Q: Which surface of the target, a DUF3606 domain-containing protein from Pedobacter, does this antibody Fv cover?

Target: MNNFPSLPNKKSIIDLTDEKAQHYWAARLGTTIEGLKSAIRACQSMEAEEVQAYIQDSARTRKLWAADRAHLFG

Starting design: VH: QVQLQQSGAELVRPGTSVKMSCKAAGYTSAPNFLGWIKQRPGHGLEWIGDILVNWSDPNYNEKFKVKATLTADTSSVTAYMQLSSLTSEDSAIYYCTRSYRLLLLYWGQGTLVTVSA VL: DIVMTQSPSSLAMSVGQKVTLSCKSSQSLFDSLNQKNRLAWYQQKPGQSPKMLVYFADTRFSGVPDRFIGSGSGTDFTLTISSVQAEDLADYFCQQNLQEPFTFGAGTKLELK

Computed backbone of the complex, before any changes:
């Protein structure tokens, strides 16, 4: 499934041809298949760098919100 | 060259439904993000939603979530939009678009829908 | 929703004149993730579908003549036609694609004087 140990190439194009490719790219970008599909829909992009930036920003935003809630209650 | 061919004009009665199509033709290696835009005189252009044809996975403007249903046929690279419970407010030209990176790069010729009692 | 306001609503002019069309958004269109202003301009000639002229505020789409110049950032954007040709008589729309729902301005109609 994942035969590439290296980091994603900046010019890489996401390939969703089949279920194996979907699992590979979800893992490579640090998300679930549902998270990958959501990011692709939001960006309308198959550019790995753009999709990765969107996913990383969404994860960072969730962590900041969770930290803020923990501070308020704890 | 990518071309978007939309289905023909529709004359329909209030309270009925209409389904229109948009077929992407021509060679392309890009994904098929097909969207829909409504144009009425005096009301400008409104984004209805889009669908990634490969997954039949629609995304809607909340305003149109009840009015419009977006579907697709992956093998023919065709997007469909059904409009339900038609009123005179639905009389418009409906454009199909092909987008990438949220840019509406190509537009179909439009489908005129006229809702008349 | 991000409200897009275009001015003027219509403009009459002679061939060869310089035209500046305004588009203002109710909030910033700057996409900090991609370092781009997510503002596009479309041209619609009578009886035709819209066609993209400019994207990311200032980048001309393929095949668009050099006389079409997009500029601006944040909330204030312009489309300049440096020397209007007869074929440029059309409606011009701006659109934001930063935040759903993606919204259009009401348009500017460019007419022959």
């Amino acid at each position: 499934m994942n035969n590439f140990p290296s980091l994603p190439n900046k010019k890489s194009i996401i390939d969703l041809t089949d279920e194996k490719a979907q699992h590979y790219w979800a893992a490579r970008l640090g998300t679930t298949i549902e998270g990958l599909k959501s990011a692709i829909r939001a960006c309308q992009s198959m550019e790995a760098e753009e999709v990765q930036a969107y996913i990383q920003d969404s994860a960072r935003t969730r962590k900041l919100w969770a930290a803020d809630r923990a501070h308020l209650f704890g | 060259q990518v071309q978007l061919q939309q289905s023909g004009a529709e004359l329909v009665r209030p309270g009925t439904s209409v389904k229109m199509s948009c077929k992407a033709a021509g060679y392309t290696s890009a994904p098929n993000f097909l969207g829909w835009i409504k144009q009425r005189p005096g009301h400008g252009l409104e984004w209805i939603g889009d669908i990634l044809v490969n997954w039949s996975d629609p995304n809607y403007n909340e305003k149109f979530k009840v009015k419009a249903t977006l579907t697709a046929d992956t093998s023919s690279v065709t997007a469909y939009m059904q409009l339900s419970s038609l009123t005179s407010e639905d009389s418009a030209i409906y454009y199909c678009t092909r987008s990438y990176r949220l840019l509406l790069l190509y537009w179909g010729q439009g489908t005129l829908v006229t809702v008349s009692a | 929703d991000i409200v897009m306001t275009q001015s003027p609503s219509s403009l009459a002019m002679s061939v060869g004149q310089k035209v500046t069309l305004s588009c203002k958004s109710s909030q910033s269109l700057f996409d900090s993730l991609n370092q781009k202003n997510r503002l596009a301009w479309y041209q619609q000639k009578p009886g035709q579908s819209p066609k993209m002229l400019v994207y990311f505020a200032d980048t001309r789409f393929s095949g668009v003549p050099d006389r079409f110049i997009g500029s601006g950032s944040g909330t204030d954007f312009t489309l300049t036609i440096s020397s209007v040709q007869a074929e440029d008589l059309a409606d011009y729309f701006c659109q934001q694609n930063l935040q759903e729902p993606f919204t259009f301005g009401a348009g500017t109609k460019l007419e022959l004087k």

A: It covers a helical stretch bearing Lys37, Ile40 and Arg41, the following loop from Gln44 to Glu47, and nearby Leu16, Glu50 and Asp57. HC and LC mark the antibody's heavy and light chains, each numbered sequentially; unmarked residues are the target's. All structures and binding changes here are computed, not measured.

Q: What does HC Asp50→Asn/HC Arg101→Tyr/HC Leu102→Thr/LC Asn34→Trp do to the starting design?

A: It is predicted to weaken binding. Originally HC Asp50 in CDR-H2 hydrogen-bonds to Gln44, while in CDR-H3, HC Arg101 forms a salt bridge with Glu50 and HC Leu102 rests against Cys43 and Gln44. Tyrosine cannot keep that charge pairing, but the variant has no reliable placement, so the cause is uncertain.

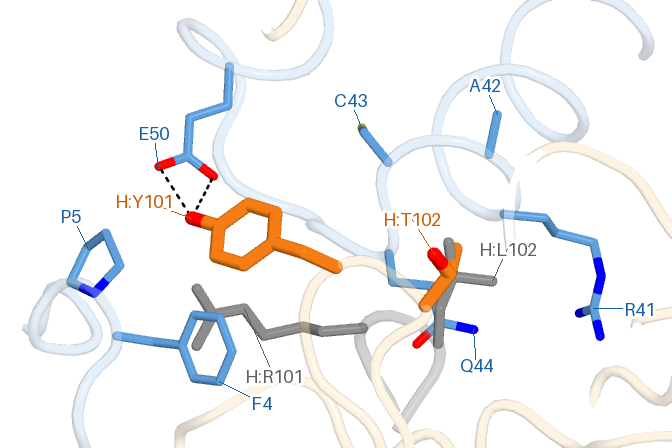
HC Arg101→Tyr/HC Leu102→Thr near Gln44 and Glu50, with old side chains gray, new ones orange and target residues blue. Throughout, dashed lines are the polar contacts of just the one model drawn; the text follows the consensus of the predictions, so the two can differ.

Q: And HC Phe33→Asn/HC Ser99→Gln?

A: This is a much poorer predicted binder, with no dependable pose. HC Phe33 in CDR-H1 lies against Ile40 and Gln44, and HC Ser99 in CDR-H3 hydrogen-bonds to Gln44. Losing the ring while lengthening the serine may spoil the fit around that glutamine.

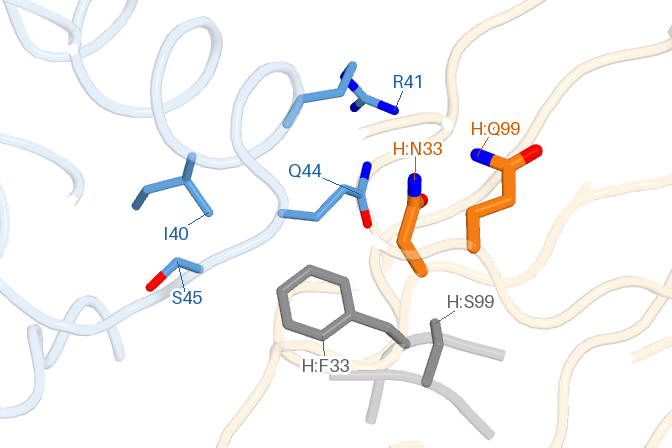
HC Phe33→Asn/HC Ser99→Gln beside Ile40 and Gln44.

Q: What about HC Asn59→Gln/HC Tyr100→Ser/HC Leu102→Ser/LC Leu33→Tyr?

A: The combination is predicted to be harmful. HC Tyr100 in CDR-H3 hydrogen-bonds to Glu47 and the Met46 backbone, which serine is probably too short to reach. LC Leu33 in CDR-L1, against Asp57, also gains bulk. The new contacts cannot be trusted.

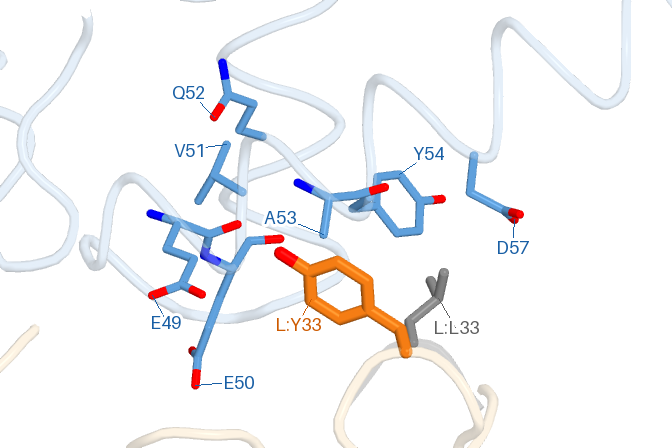
LC Leu33→Tyr near Tyr54 and Asp57, overlaid on the earlier pose.

Q: How does HC Leu102→Asn/LC Asn34→Gln/LC Asp58→Ser/LC Asn97→Asp fare?

A: Binding is predicted to weaken, and the docking is uncertain. Of the original residues, only HC Leu102 has substantial target contact; LC Asn34 in CDR-L1 merely grazes Glu50. The contacts do not reveal which replacement is responsible.

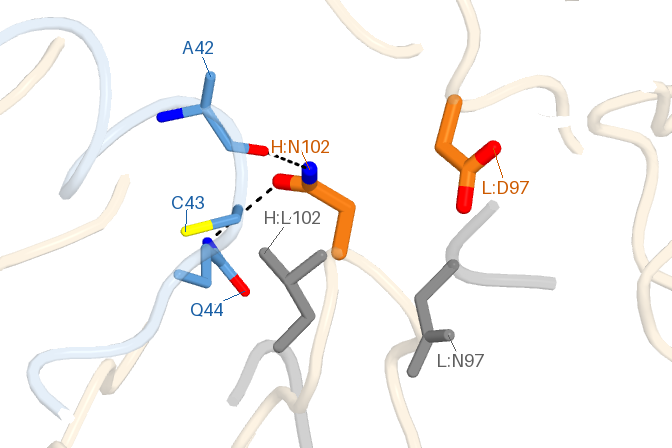
HC Leu102→Asn/LC Asn97→Asp, shown with Ala42, Cys43 and Gln44.

Q: What comes of HC Phe33→Gly/HC Leu52→Lys/HC Asn59→Asp/HC Leu102→Phe?

A: A much poorer predicted binder, without a settled pose. Glycine removes the ring beside Ile40 and Gln44, and lysine puts a charge in CDR-H2 near the hydrophobic Ile40. Either could be costly.

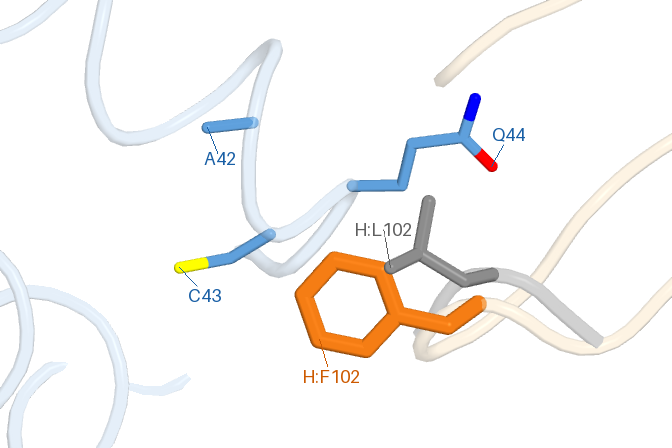
HC Leu102→Phe near Cys43 and Gln44, overlaid on the earlier pose.

Q: And HC Phe33→Leu/HC Leu52→Val/HC Trp55→Glu/HC Ser99→Leu?

A: This is predicted to weaken binding greatly. HC Trp55 in CDR-H2 covers Leu16, Lys37 and Ile40, a largely nonpolar patch unlikely to suit glutamate. Leucine also lacks the hydroxyl that HC Ser99 offers Gln44. No credible pose emerges to test these explanations.

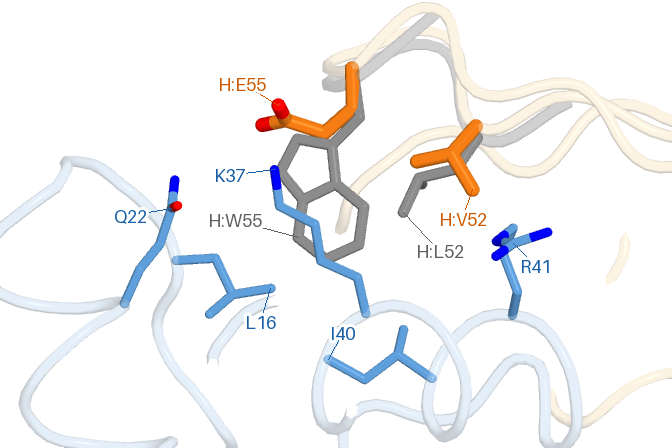
HC Trp55→Glu/HC Leu52→Val near Leu16, Lys37 and Ile40, overlaid on the earlier pose.

Q: What does HC Asp57→Ser do alone?

A: It is predicted to be harmless, with no clear gain. This CDR-H2 position trades a salt bridge with Arg41 for a hydrogen bond, so its charge seems dispensable. The starting design remains the running best.

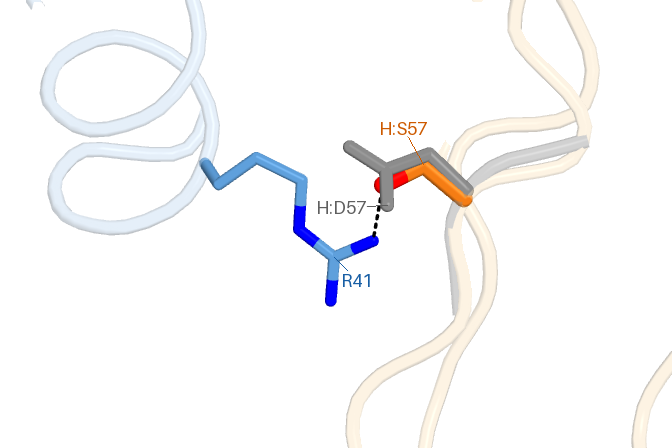
HC Asp57→Ser beside Arg41.

Q: How about HC Tyr100→Arg/HC Leu102→Gly?

A: The pair is predicted to be harmful, and its placement is unclear. Arginine might in principle pair with Glu47, but the ring against Ser45 goes, as does the leucine against Cys43 and Gln44. Glycine may also loosen CDR-H3.

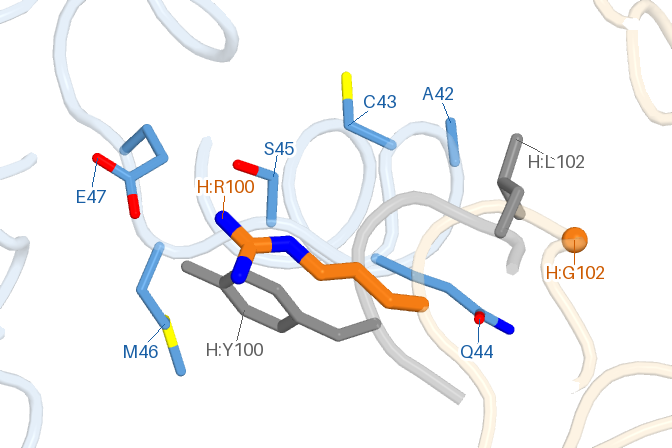
HC Tyr100→Arg/HC Leu102→Gly along Ala42 to Glu47, overlaid on the earlier pose.

Q: And HC Phe33→Asn/HC Arg101→Tyr?

A: This is a poorer predicted binder. It gives up the ring against Ile40 and the positive charge facing Glu50. With no trustworthy pose, their effects cannot be separated.

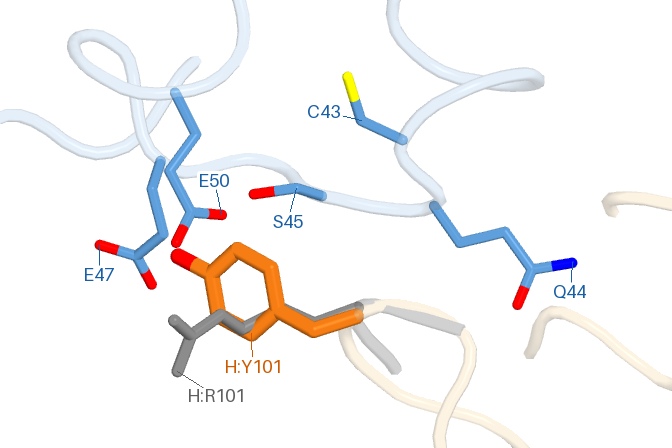
HC Arg101→Tyr near Gln44 and Glu50, overlaid on the earlier pose.

Q: What happens with HC Leu52→Trp/HC Leu102→Asn?

A: It is predicted to strengthen binding and becomes the running best. HC Leu52 only brushes Ile40, whereas the broad tryptophan ring spreads over Leu16, Lys37 and Ile40. The pose shifts, and HC Trp55 leaves Ile40. HC Asn102 hydrogen-bonds to the Ala42 backbone and, through its own backbone, to Gln44. It also appears in the weaker fourth round, so its effect may depend on the accompanying replacements.

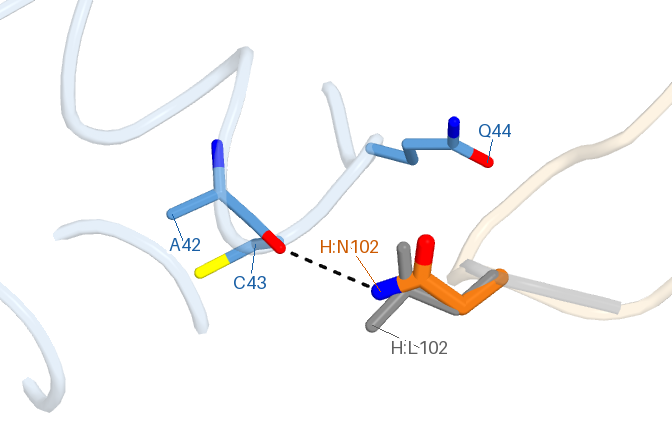
HC Leu102→Asn beside Ala42, Cys43 and Gln44.

Q: On that design, what does HC Pro58→Gln/LC Asn34→Thr do?

A: It is predicted to weaken binding. Before and after, HC position 58 just skims Arg41 and LC position 34 skims Glu50, so contacts do not explain it. Proline may help shape CDR-H2.

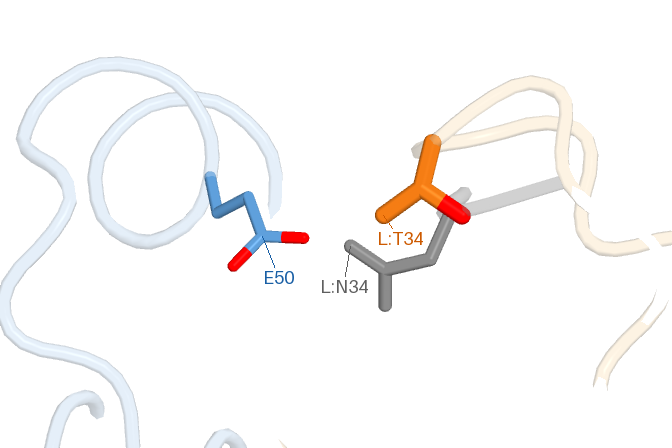
LC Asn34→Thr near Glu50.

Q: And HC Ser99→Ala?

A: That replacement is predicted to be harmful. Alanine lacks the hydroxyl, and the hydrogen bond to Gln44 gives way to a faint touch. As the only change, it suggests that this bond matters.

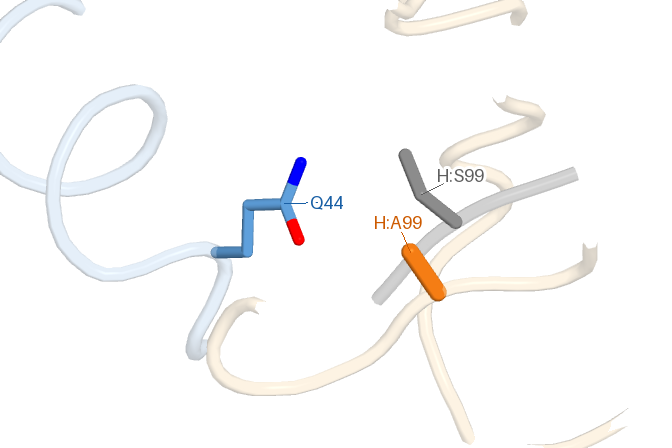
HC Ser99→Ala beside Gln44.

Q: What about HC Asn59→Val?

A: This gives a better predicted binder and is carried forward. Both side chains lie against Arg41 from CDR-H2, so the contacts offer little explanation. Valine may better suit the nonpolar stem of the arginine.

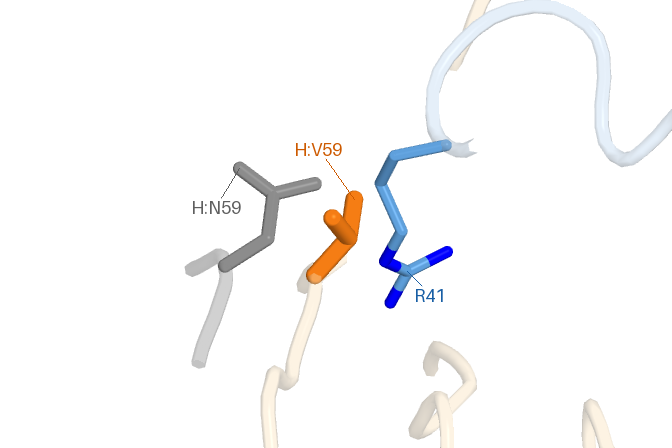
HC Asn59→Val beside Arg41.

Q: How does HC Ala30→Pro/HC Asp57→Ser/HC Arg101→Lys/LC Glu100→Leu fare?

A: The set is predicted to be helpful and becomes the running best. HC Lys101 keeps the backbone hydrogen bond with Gln44 and forms salt bridges with both Glu47 and Glu50. In CDR-L3, LC Glu100 has no stable contact, but leucine nestles against the hydrophobic Leu64 and Trp65 and pairs backbones with Lys63.

The pose shifts, bringing LC Asp31 into a salt bridge with Arg60 and LC Leu33 against Ala53 and Tyr54. Contacts with Phe4 disappear, including that of HC position 30, and HC Tyr100 eases away from Ser45. HC Ser57 gives up the Arg41 salt bridge but keeps a backbone hydrogen bond. No single replacement can take the credit.

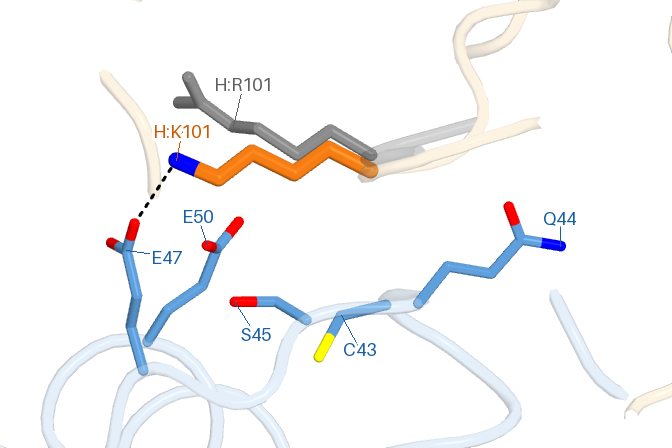
HC Arg101→Lys near Gln44, Glu47 and Glu50, with the old binder overlaid on the new pose.

Q: And HC Pro30→Val/HC Pro31→Ser/HC Phe33→Leu/HC Ile51→Thr?

A: Binding is predicted to weaken sharply, with no reliable pose. In the running best, HC Pro31 meets Met46 and HC Phe33 lies against Arg41 and Gln44. Removing the prolines and the aromatic ring may cost CDR-H1 both shape and contact surface.

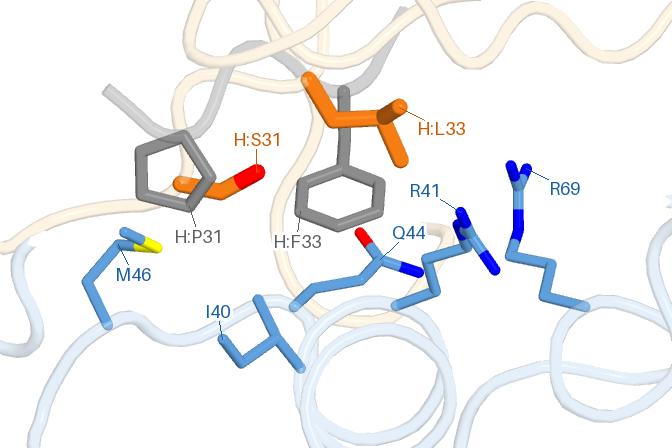
HC Phe33→Leu/HC Pro31→Ser near Arg41, Gln44 and Met46.

Q: What of HC Ser57→Tyr/HC Pro58→Arg/LC Leu33→Phe/LC Leu100→Tyr?

A: This is a far poorer predicted binder. LC Leu33 fits against Ala53, Tyr54, Asp57 and Arg60, and LC Leu100 against Leu64 and Trp65. Larger rings may crowd these sites, and the new arginine could repel Arg41, but the pose is too uncertain to tell.

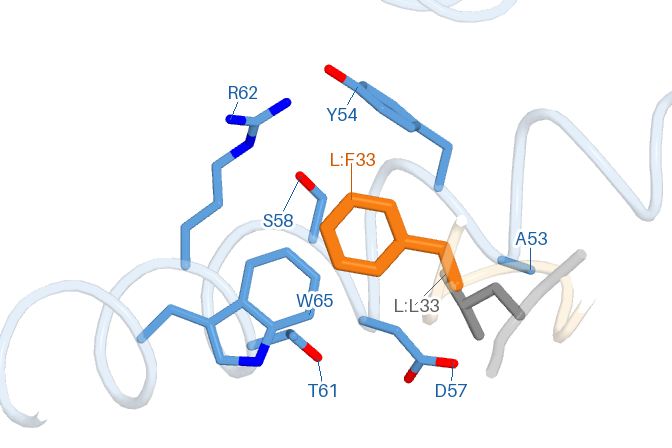
LC Leu33→Phe near Ala53, Tyr54 and Asp57.

Q: And HC Ser57→Thr/HC Tyr100→Gly/LC Leu33→Phe/LC Leu100→Asp?

A: It is predicted to be very harmful. LC Asp100 loses hold of Lys63, Leu64 and Trp65, plausibly because a charge suits that greasy patch badly. HC Thr57 loses the backbone hydrogen bond to Arg41, and LC Phe33 no longer meets Arg60. As the pose shifts, LC Asp31 parts from Arg60 and LC Asn34 loses a hydrogen bond to Tyr54. The damage may well be shared.

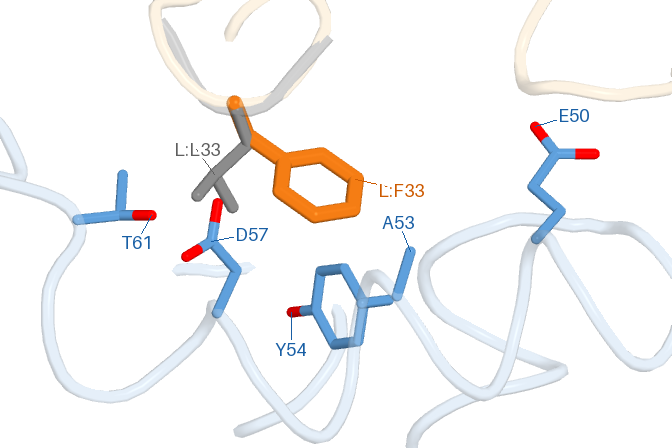
LC Leu33→Phe near Ala53, Tyr54 and Asp57, with the old binder overlaid on the new pose.

Q: What does HC Trp52→Leu do?

A: The reversion is predicted to weaken binding. Tryptophan spans Leu16, Lys37, Ile40 and Arg41, while leucine makes no lasting contact. HC Trp55 moves onto Leu16 and Ile40 in a shifted pose, apparently without compensating. This single change supports a contribution from the large ring itself.

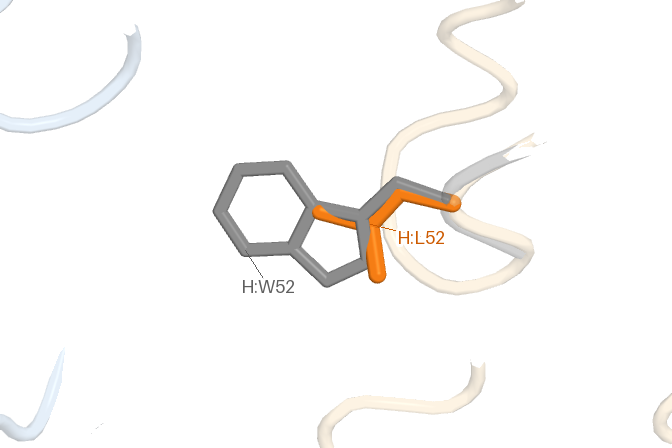
HC Trp52→Leu, with the old binder overlaid on the new pose and no target residue close enough to draw.

Q: Which design is best overall?

A: The one from round fourteen, carrying HC Ala30→Pro/HC Leu52→Trp/HC Asp57→Ser/HC Asn59→Val/HC Arg101→Lys/HC Leu102→Asn/LC Glu100→Leu. It is a far better predicted binder than the start, though its modelled interface is only moderately certain.

Final design: VH: QVQLQQSGAELVRPGTSVKMSCKAAGYTSPPNFLGWIKQRPGHGLEWIGDIWVNWSSPVYNEKFKVKATLTADTSSVTAYMQLSSLTSEDSAIYYCTRSYKNLLLYWGQGTLVTVSA VL: DIVMTQSPSSLAMSVGQKVTLSCKSSQSLFDSLNQKNRLAWYQQKPGQSPKMLVYFADTRFSGVPDRFIGSGSGTDFTLTISSVQAEDLADYFCQQNLQLPFTFGAGTKLELK

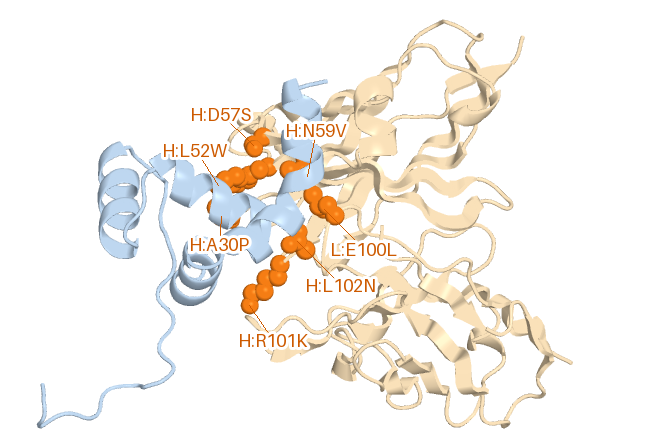
The whole final complex, with the target pale blue, the binder pale orange and side chains that differ from the start as orange spheres.

Q: What does this target want from a binder?

A: The predictions favor hydrogen-bonding partners around Gln44, supplied by HC Ser99, HC Asp50, HC Asn102 and the backbone of HC Lys101. They favor a large aromatic at HC 52 over Leu16, Lys37 and Ile40, and valine at HC 59 against Arg41. Single replacements support the choices at HC 52, 59 and 99.

Evidence from combined replacements also favors rings at HC 33 and 55, a positive charge at HC 101 facing Glu47 and Glu50, and leucines at LC 33 and 100 against the helical surface from Ala53 to Trp65. HC 57 appears not to need its charge.

The predictions argue against shrinking HC Trp52 or removing the HC Ser99 hydroxyl and, less directly, against replacing HC Phe33, enlarging those LC leucines or placing charges on the hydrophobic patches.